Designing an antibody Fv against a RAMA domain protein

The target is a RAMA domain-containing protein from Actinomadura: MIGFGDDPNSVLRRLAGLNATVSPRVGNRVEDQPNEHKDGKLLPLIEAGRLRAGDMLIWRRPRKKETYRATVTERGCIRLEDGEVFTDPSPAAAKLAGQQTNGWDAWKFDGTKLNDLK

The starting Fv, numbered sequentially along each chain: VH: EVQLVESGGGLVQPGGSLRLSCAASGFTITSYLMHWVRQAPGKGLEWVAYISARDGETDYADSVKGRFTISADTSKNTAYLQMNSLRAEDTAVYYCARSEDSDDDDDPLYLDYWGQGTLVTVSS VL: DIQMTQSPSSLSASVGDRVTITCRASQDIERFLAWYQQKPGKAPKLLIYSASTLQSGVPSRFSGSGSGTDFTLTISSLQPEDFATYYCQQYWSLPVTFGQGTKVEIK

All structures and effects on binding here are computed, not measured in an experiment.

1. Q: Is it true that VL Y91R would leave binding unaffected? A: No, predicted binding drops sharply. In CDR-L3, Tyr91 hydrogen-bonds to target Arg60 through its backbone. Arginine has the same backbone, yet this design finds no reliable binding position, perhaps because it puts one positive charge near another. The starting design remains the current lead.

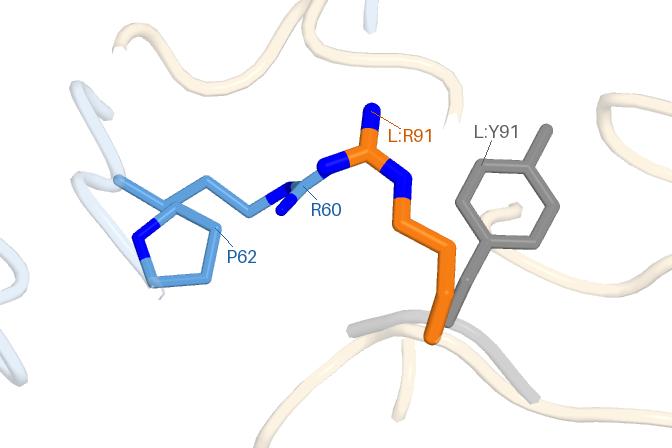
VL Y91R overlaid on the earlier pose near target Arg60 and Pro62, with the old side chain gray, the new one orange and target residues blue. In every panel, a dashed line is a polar contact in that particular model; the text follows the consensus of the predictions, so the two can differ.

2. Q: Do VH P108G and L109I together strengthen the hold on the target? A: No, modelled binding gets weaker. In CDR-H3, Pro108 grazes target Arg60 and Leu109 rests against target Pro62, but neither replacement makes lasting contact. Neighboring VH Asp107 gives up target Arg60 and Arg63 and pairs with target Lys113, suggesting that the loop rearranges. Both substitutions are dropped.

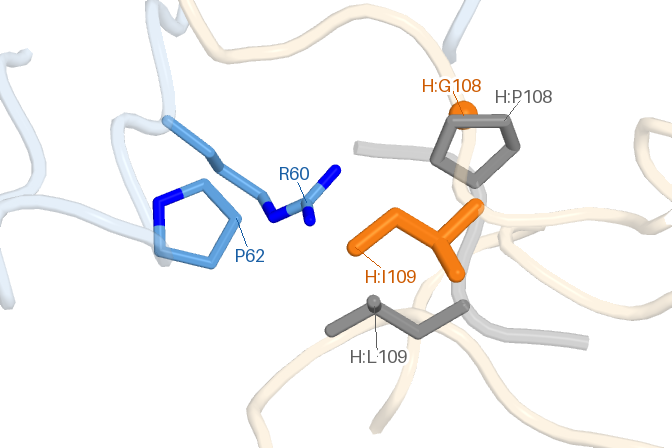
VH P108G and L109I near target Arg60 and Pro62.

3. Q: Can I order VH L109D with VL Y91Q without worrying about losing binding? A: No, expect a large loss. The pair removes the leucine against target Pro62 and the aromatic ring near target Arg60, and the model cannot place the Fv with confidence. Polar replacements may suit these spots poorly, though either could be responsible.

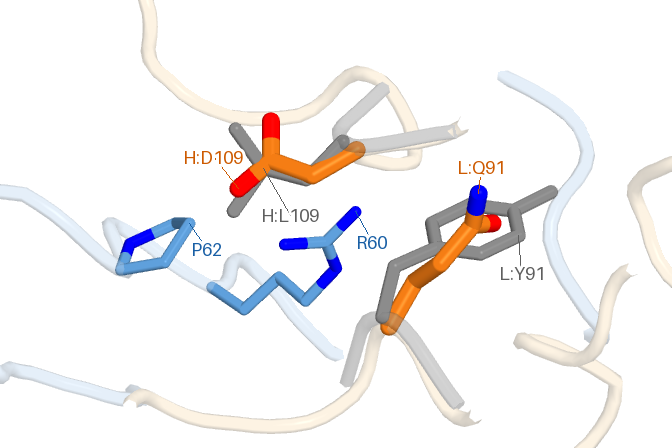
VH L109D and VL Y91Q overlaid on the earlier pose near target Arg60 and Pro62.

4. Q: Is it true that VH D55E with VL E30M would leave binding unaffected? A: No, binding is predicted to rise. In CDR-H2, Asp55 only brushes target Arg63, while the longer glutamate reaches it for a salt bridge. In CDR-L1, methionine keeps Glu30's contact with target Ile58, offering a greasier partner. VH Asp106 also gains a backbone-to-backbone hydrogen bond with target Arg60. The credit cannot be divided, and both substitutions enter the current lead.

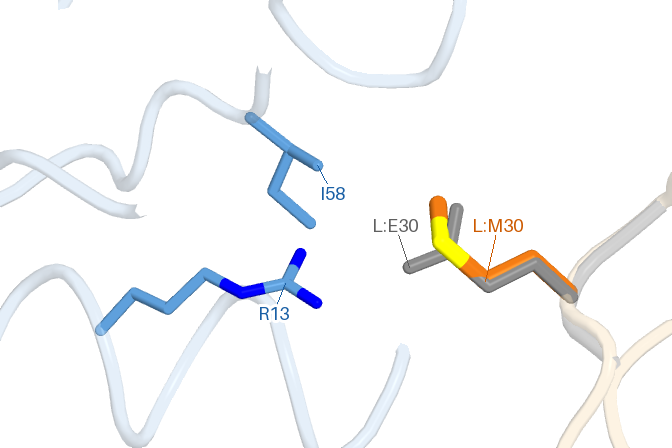
VL E30M near target Arg13 and Ile58, with the old binder overlaid on the new pose.

5. Q: Does VH D101E strengthen the hold on the target? A: Yes, it strengthens predicted binding. Asp101 in CDR-H3 already forms a salt bridge with target Arg63. Glutamate keeps it and also lies against the arginine, probably thanks to its extra methylene, while VL Leu94 picks up target Pro62. This design becomes the current lead.

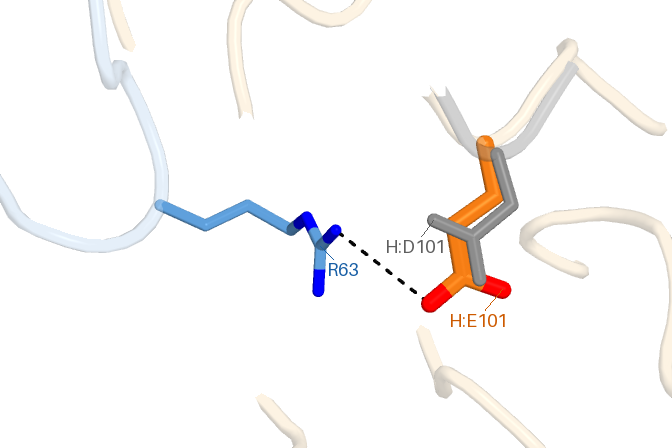
VH D101E beside target Arg63.

6. Q: Can I order VH D106W without risking binding? A: No, computed binding falls steeply. Asp106 in CDR-H3 forms salt bridges with target Arg60 and Lys108, plus its backbone bond to Arg60. Tryptophan still touches both and hydrogen-bonds to the backbone of target Ala106, but those polar links vanish, as does the bridge from VH Asp104 to target Lys108. Extra surface apparently cannot replace charge here.

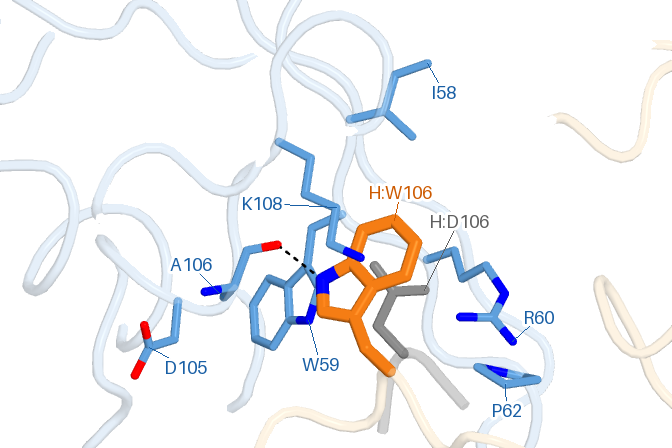
VH D106W among target Trp59, Arg60, Ala106 and Lys108.

7. Q: Is it true that VH L33W with D105S would leave binding unaffected? A: No, predicted binding is far weaker, with no dependable pose. Leu33 in CDR-H1 sits against target Arg63, and VH Asp105 in CDR-H3 pairs with target Arg61 and Lys64. Crowding by tryptophan, the charge lost with serine, or both could explain the result.

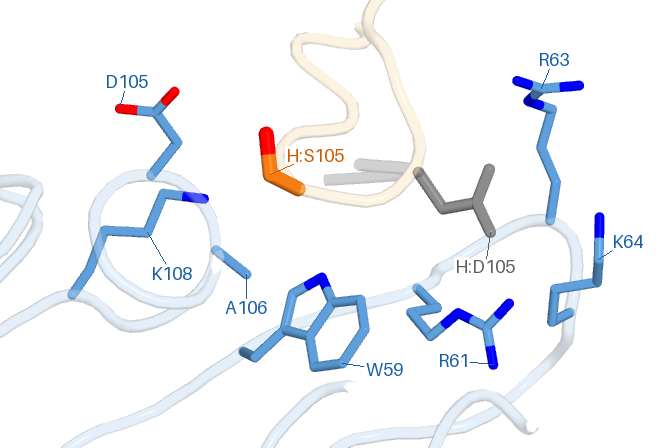
VH D105S overlaid on the earlier pose near target Arg61, Arg63 and Lys64.

8. Q: Does VH L109I alone strengthen the hold on the target? A: No, modelled binding stays roughly where it was. Isoleucine only skims target Pro62, where leucine makes fuller contact, so a snug fit seems optional. This hints that P108G, or the combination, hurts design 2, although the background has since changed. The current lead keeps leucine.

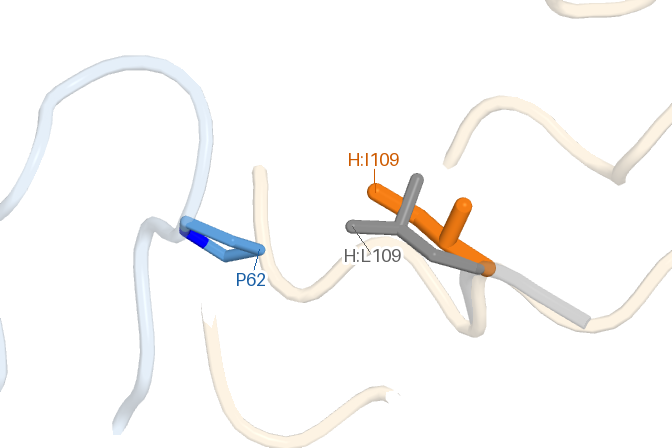
VH L109I beside target Pro62.

9. Q: Can I order VH L33R without worrying about losing binding? A: No, a severe drop is predicted, and no convincing complex emerges. The substitution trades the leucine touching target Arg63 for a longer, like-charged side chain. Together with design 7, it suggests that this spot prefers something compact and neutral.

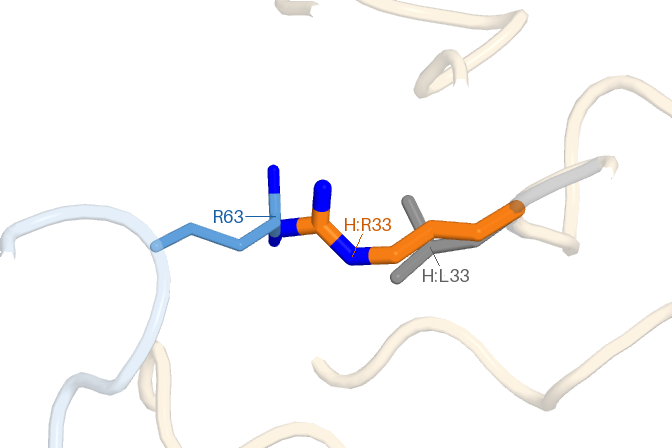
VH L33R overlaid on the earlier pose beside target Arg63.

10. Q: Is it true that VH D106E would leave binding unaffected? A: No, computed binding drops. Glutamate preserves the salt bridges with target Arg60 and Lys108, but loses contact with target Trp59 and the backbone bond to Arg60. VH Asp107 loses its own bond to Arg60, and VL Met30 leaves target Ile58. Length evidently matters along with charge, so aspartate stays.

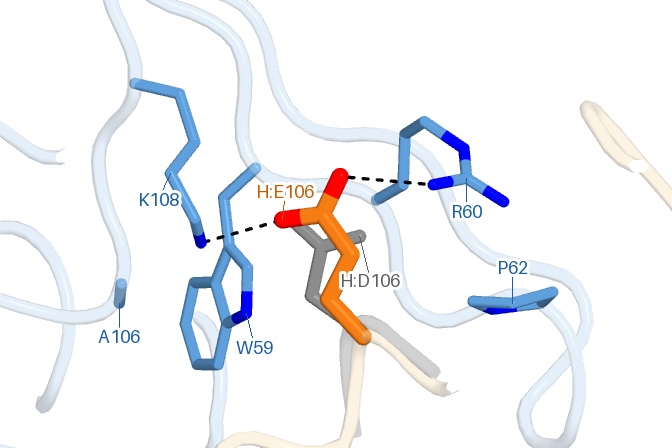
VH D106E among target Trp59, Arg60 and Lys108.

11. Q: Does VH D107G strengthen the hold on the target? A: No, predicted binding gets much weaker. Asp107 in CDR-H3 bonds to target Arg60 through its backbone and forms a salt bridge with target Arg63, while glycine merely grazes Arg60. The bridges from VH Glu55 to target Arg63 and VH Asp104 to target Lys108 also disappear. Losing a charge while loosening the loop may unsettle the wider network.

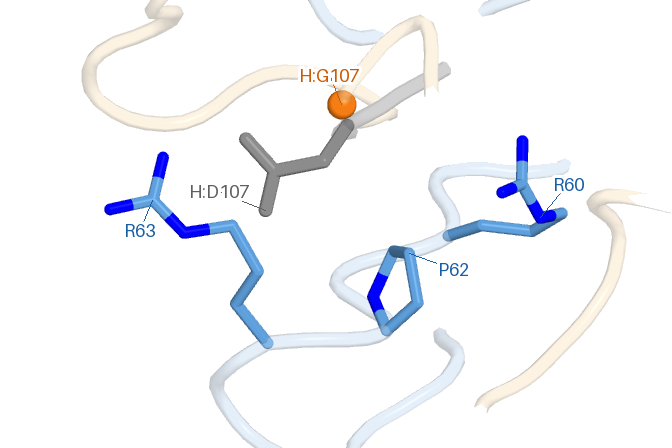
VH D107G near target Arg60, Pro62 and Arg63.

12. Q: Can I order VH Y50I without risking binding? A: Yes, binding is expected to improve. Tyr50 in CDR-H2 leans on target Arg63, which isoleucine hardly reaches. VH Asp107 also stops packing against that arginine, but VH Glu57 gains a salt bridge with target Lys64. The smaller side chain may let nearby acids settle better, though the contacts only partly explain the gain. Y50I joins the current lead.

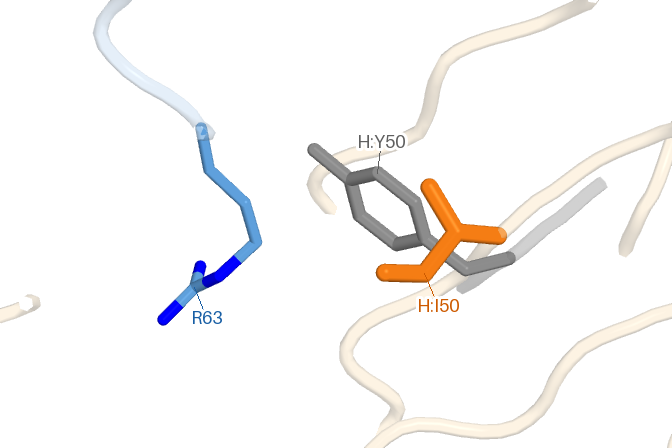
VH Y50I near target Arg63.

13. Q: Is it true that VH D105Y would leave binding unaffected? A: No, modelled binding drops. In the current lead, VH Asp105 forms salt bridges with target Arg61, Arg63 and Lys64. Tyrosine lies against the same residues but cannot offset their charge, the likely reason for the loss. New packing by VH Glu101 on target Arg63 and VL Arg31 on target Asp110 does not make up for it.

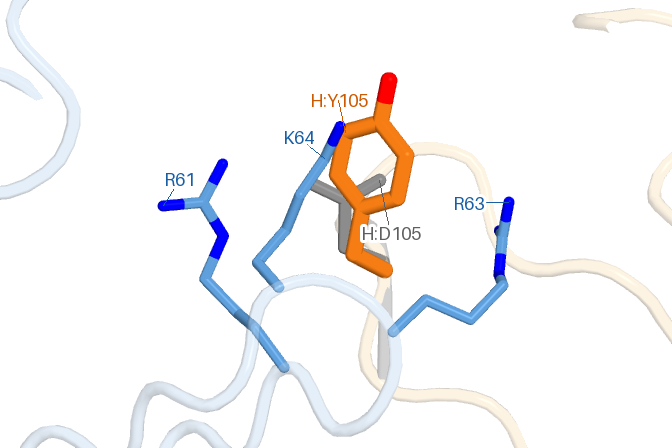
VH D105Y among target Arg61, Arg63 and Lys64.

14. Q: Do VH D105Y and D106W together strengthen the hold on the target? A: No, predicted binding is far weaker, and the Fv has no trustworthy placement. These adjacent aspartates engage a basic stretch from target Arg60 to Lys64, along with Lys108. Neutral aromatic rings at both positions probably remove too much of that attraction.

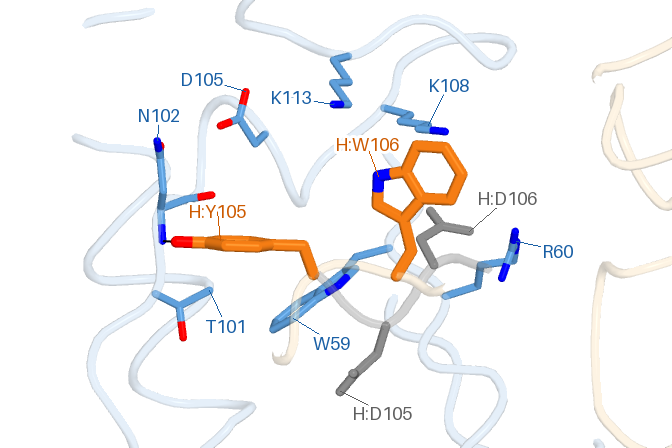
VH D105Y and D106W with nearby target residues including Trp59, Arg60 and Lys108.

15. Q: Can I order VH D106W alone, now that Ile50 is in place, without losing binding? A: No, computed binding still drops, though less steeply than in design 6. Tryptophan again bonds to the backbone of target Ala106 and now reaches target Ile58, but forfeits the salt bridges with target Arg60 and Lys108. The pose shifts, and VH Asp104 swaps target Lys108 for Lys113. The substitution is dropped.

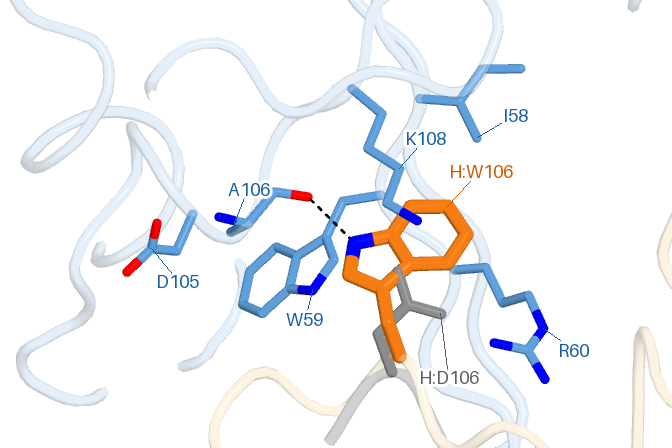
VH D106W near target Ile58, Arg60, Ala106 and Lys108, with the old binder overlaid on the new pose.

Design 12 is the best overall. It carries VH Y50I, D55E and D101E plus VL E30M, and is predicted to bind far better than the start, with a confidently modelled interface.

Its sequence: VH: EVQLVESGGGLVQPGGSLRLSCAASGFTITSYLMHWVRQAPGKGLEWVAIISAREGETDYADSVKGRFTISADTSKNTAYLQMNSLRAEDTAVYYCARSEESDDDDDPLYLDYWGQGTLVTVSS VL: DIQMTQSPSSLSASVGDRVTITCRASQDIMRFLAWYQQKPGKAPKLLIYSASTLQSGVPSRFSGSGSGTDFTLTISSLQPEDFATYYCQQYWSLPVTFGQGTKVEIK

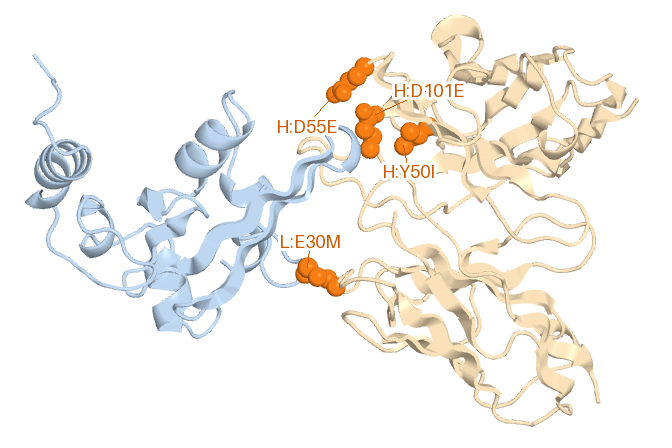
The final complex, with the target pale blue, the binder pale orange and side chains that differ from the start as orange spheres.

So what does this target want? The predictions favor acidic side chains against its basic patch of Arg60, Arg61, Arg63, Lys64, Lys65 and Lys108. Aspartates at VH 104 to 107 form the core, with position 106 preferring aspartate even over glutamate. Around target Arg63, the longer glutamate is favored at VH 101 and, in a paired substitution, at VH 55. VH Glu57 and Asp59 extend the network to target Lys64 and Lys65.

Among the uncharged positions, the models favor leucine at VH 33, isoleucine over tyrosine at VH 50, and either leucine or isoleucine at VH 109. VL Met30 covers target Ile58, while VL Phe32, Tyr91 and Trp92 gather around target Arg60. The predictions argue against arginine at VH 33 or VL 91, aromatics at VH 105 or 106, and glycine at VH 107 and possibly 108.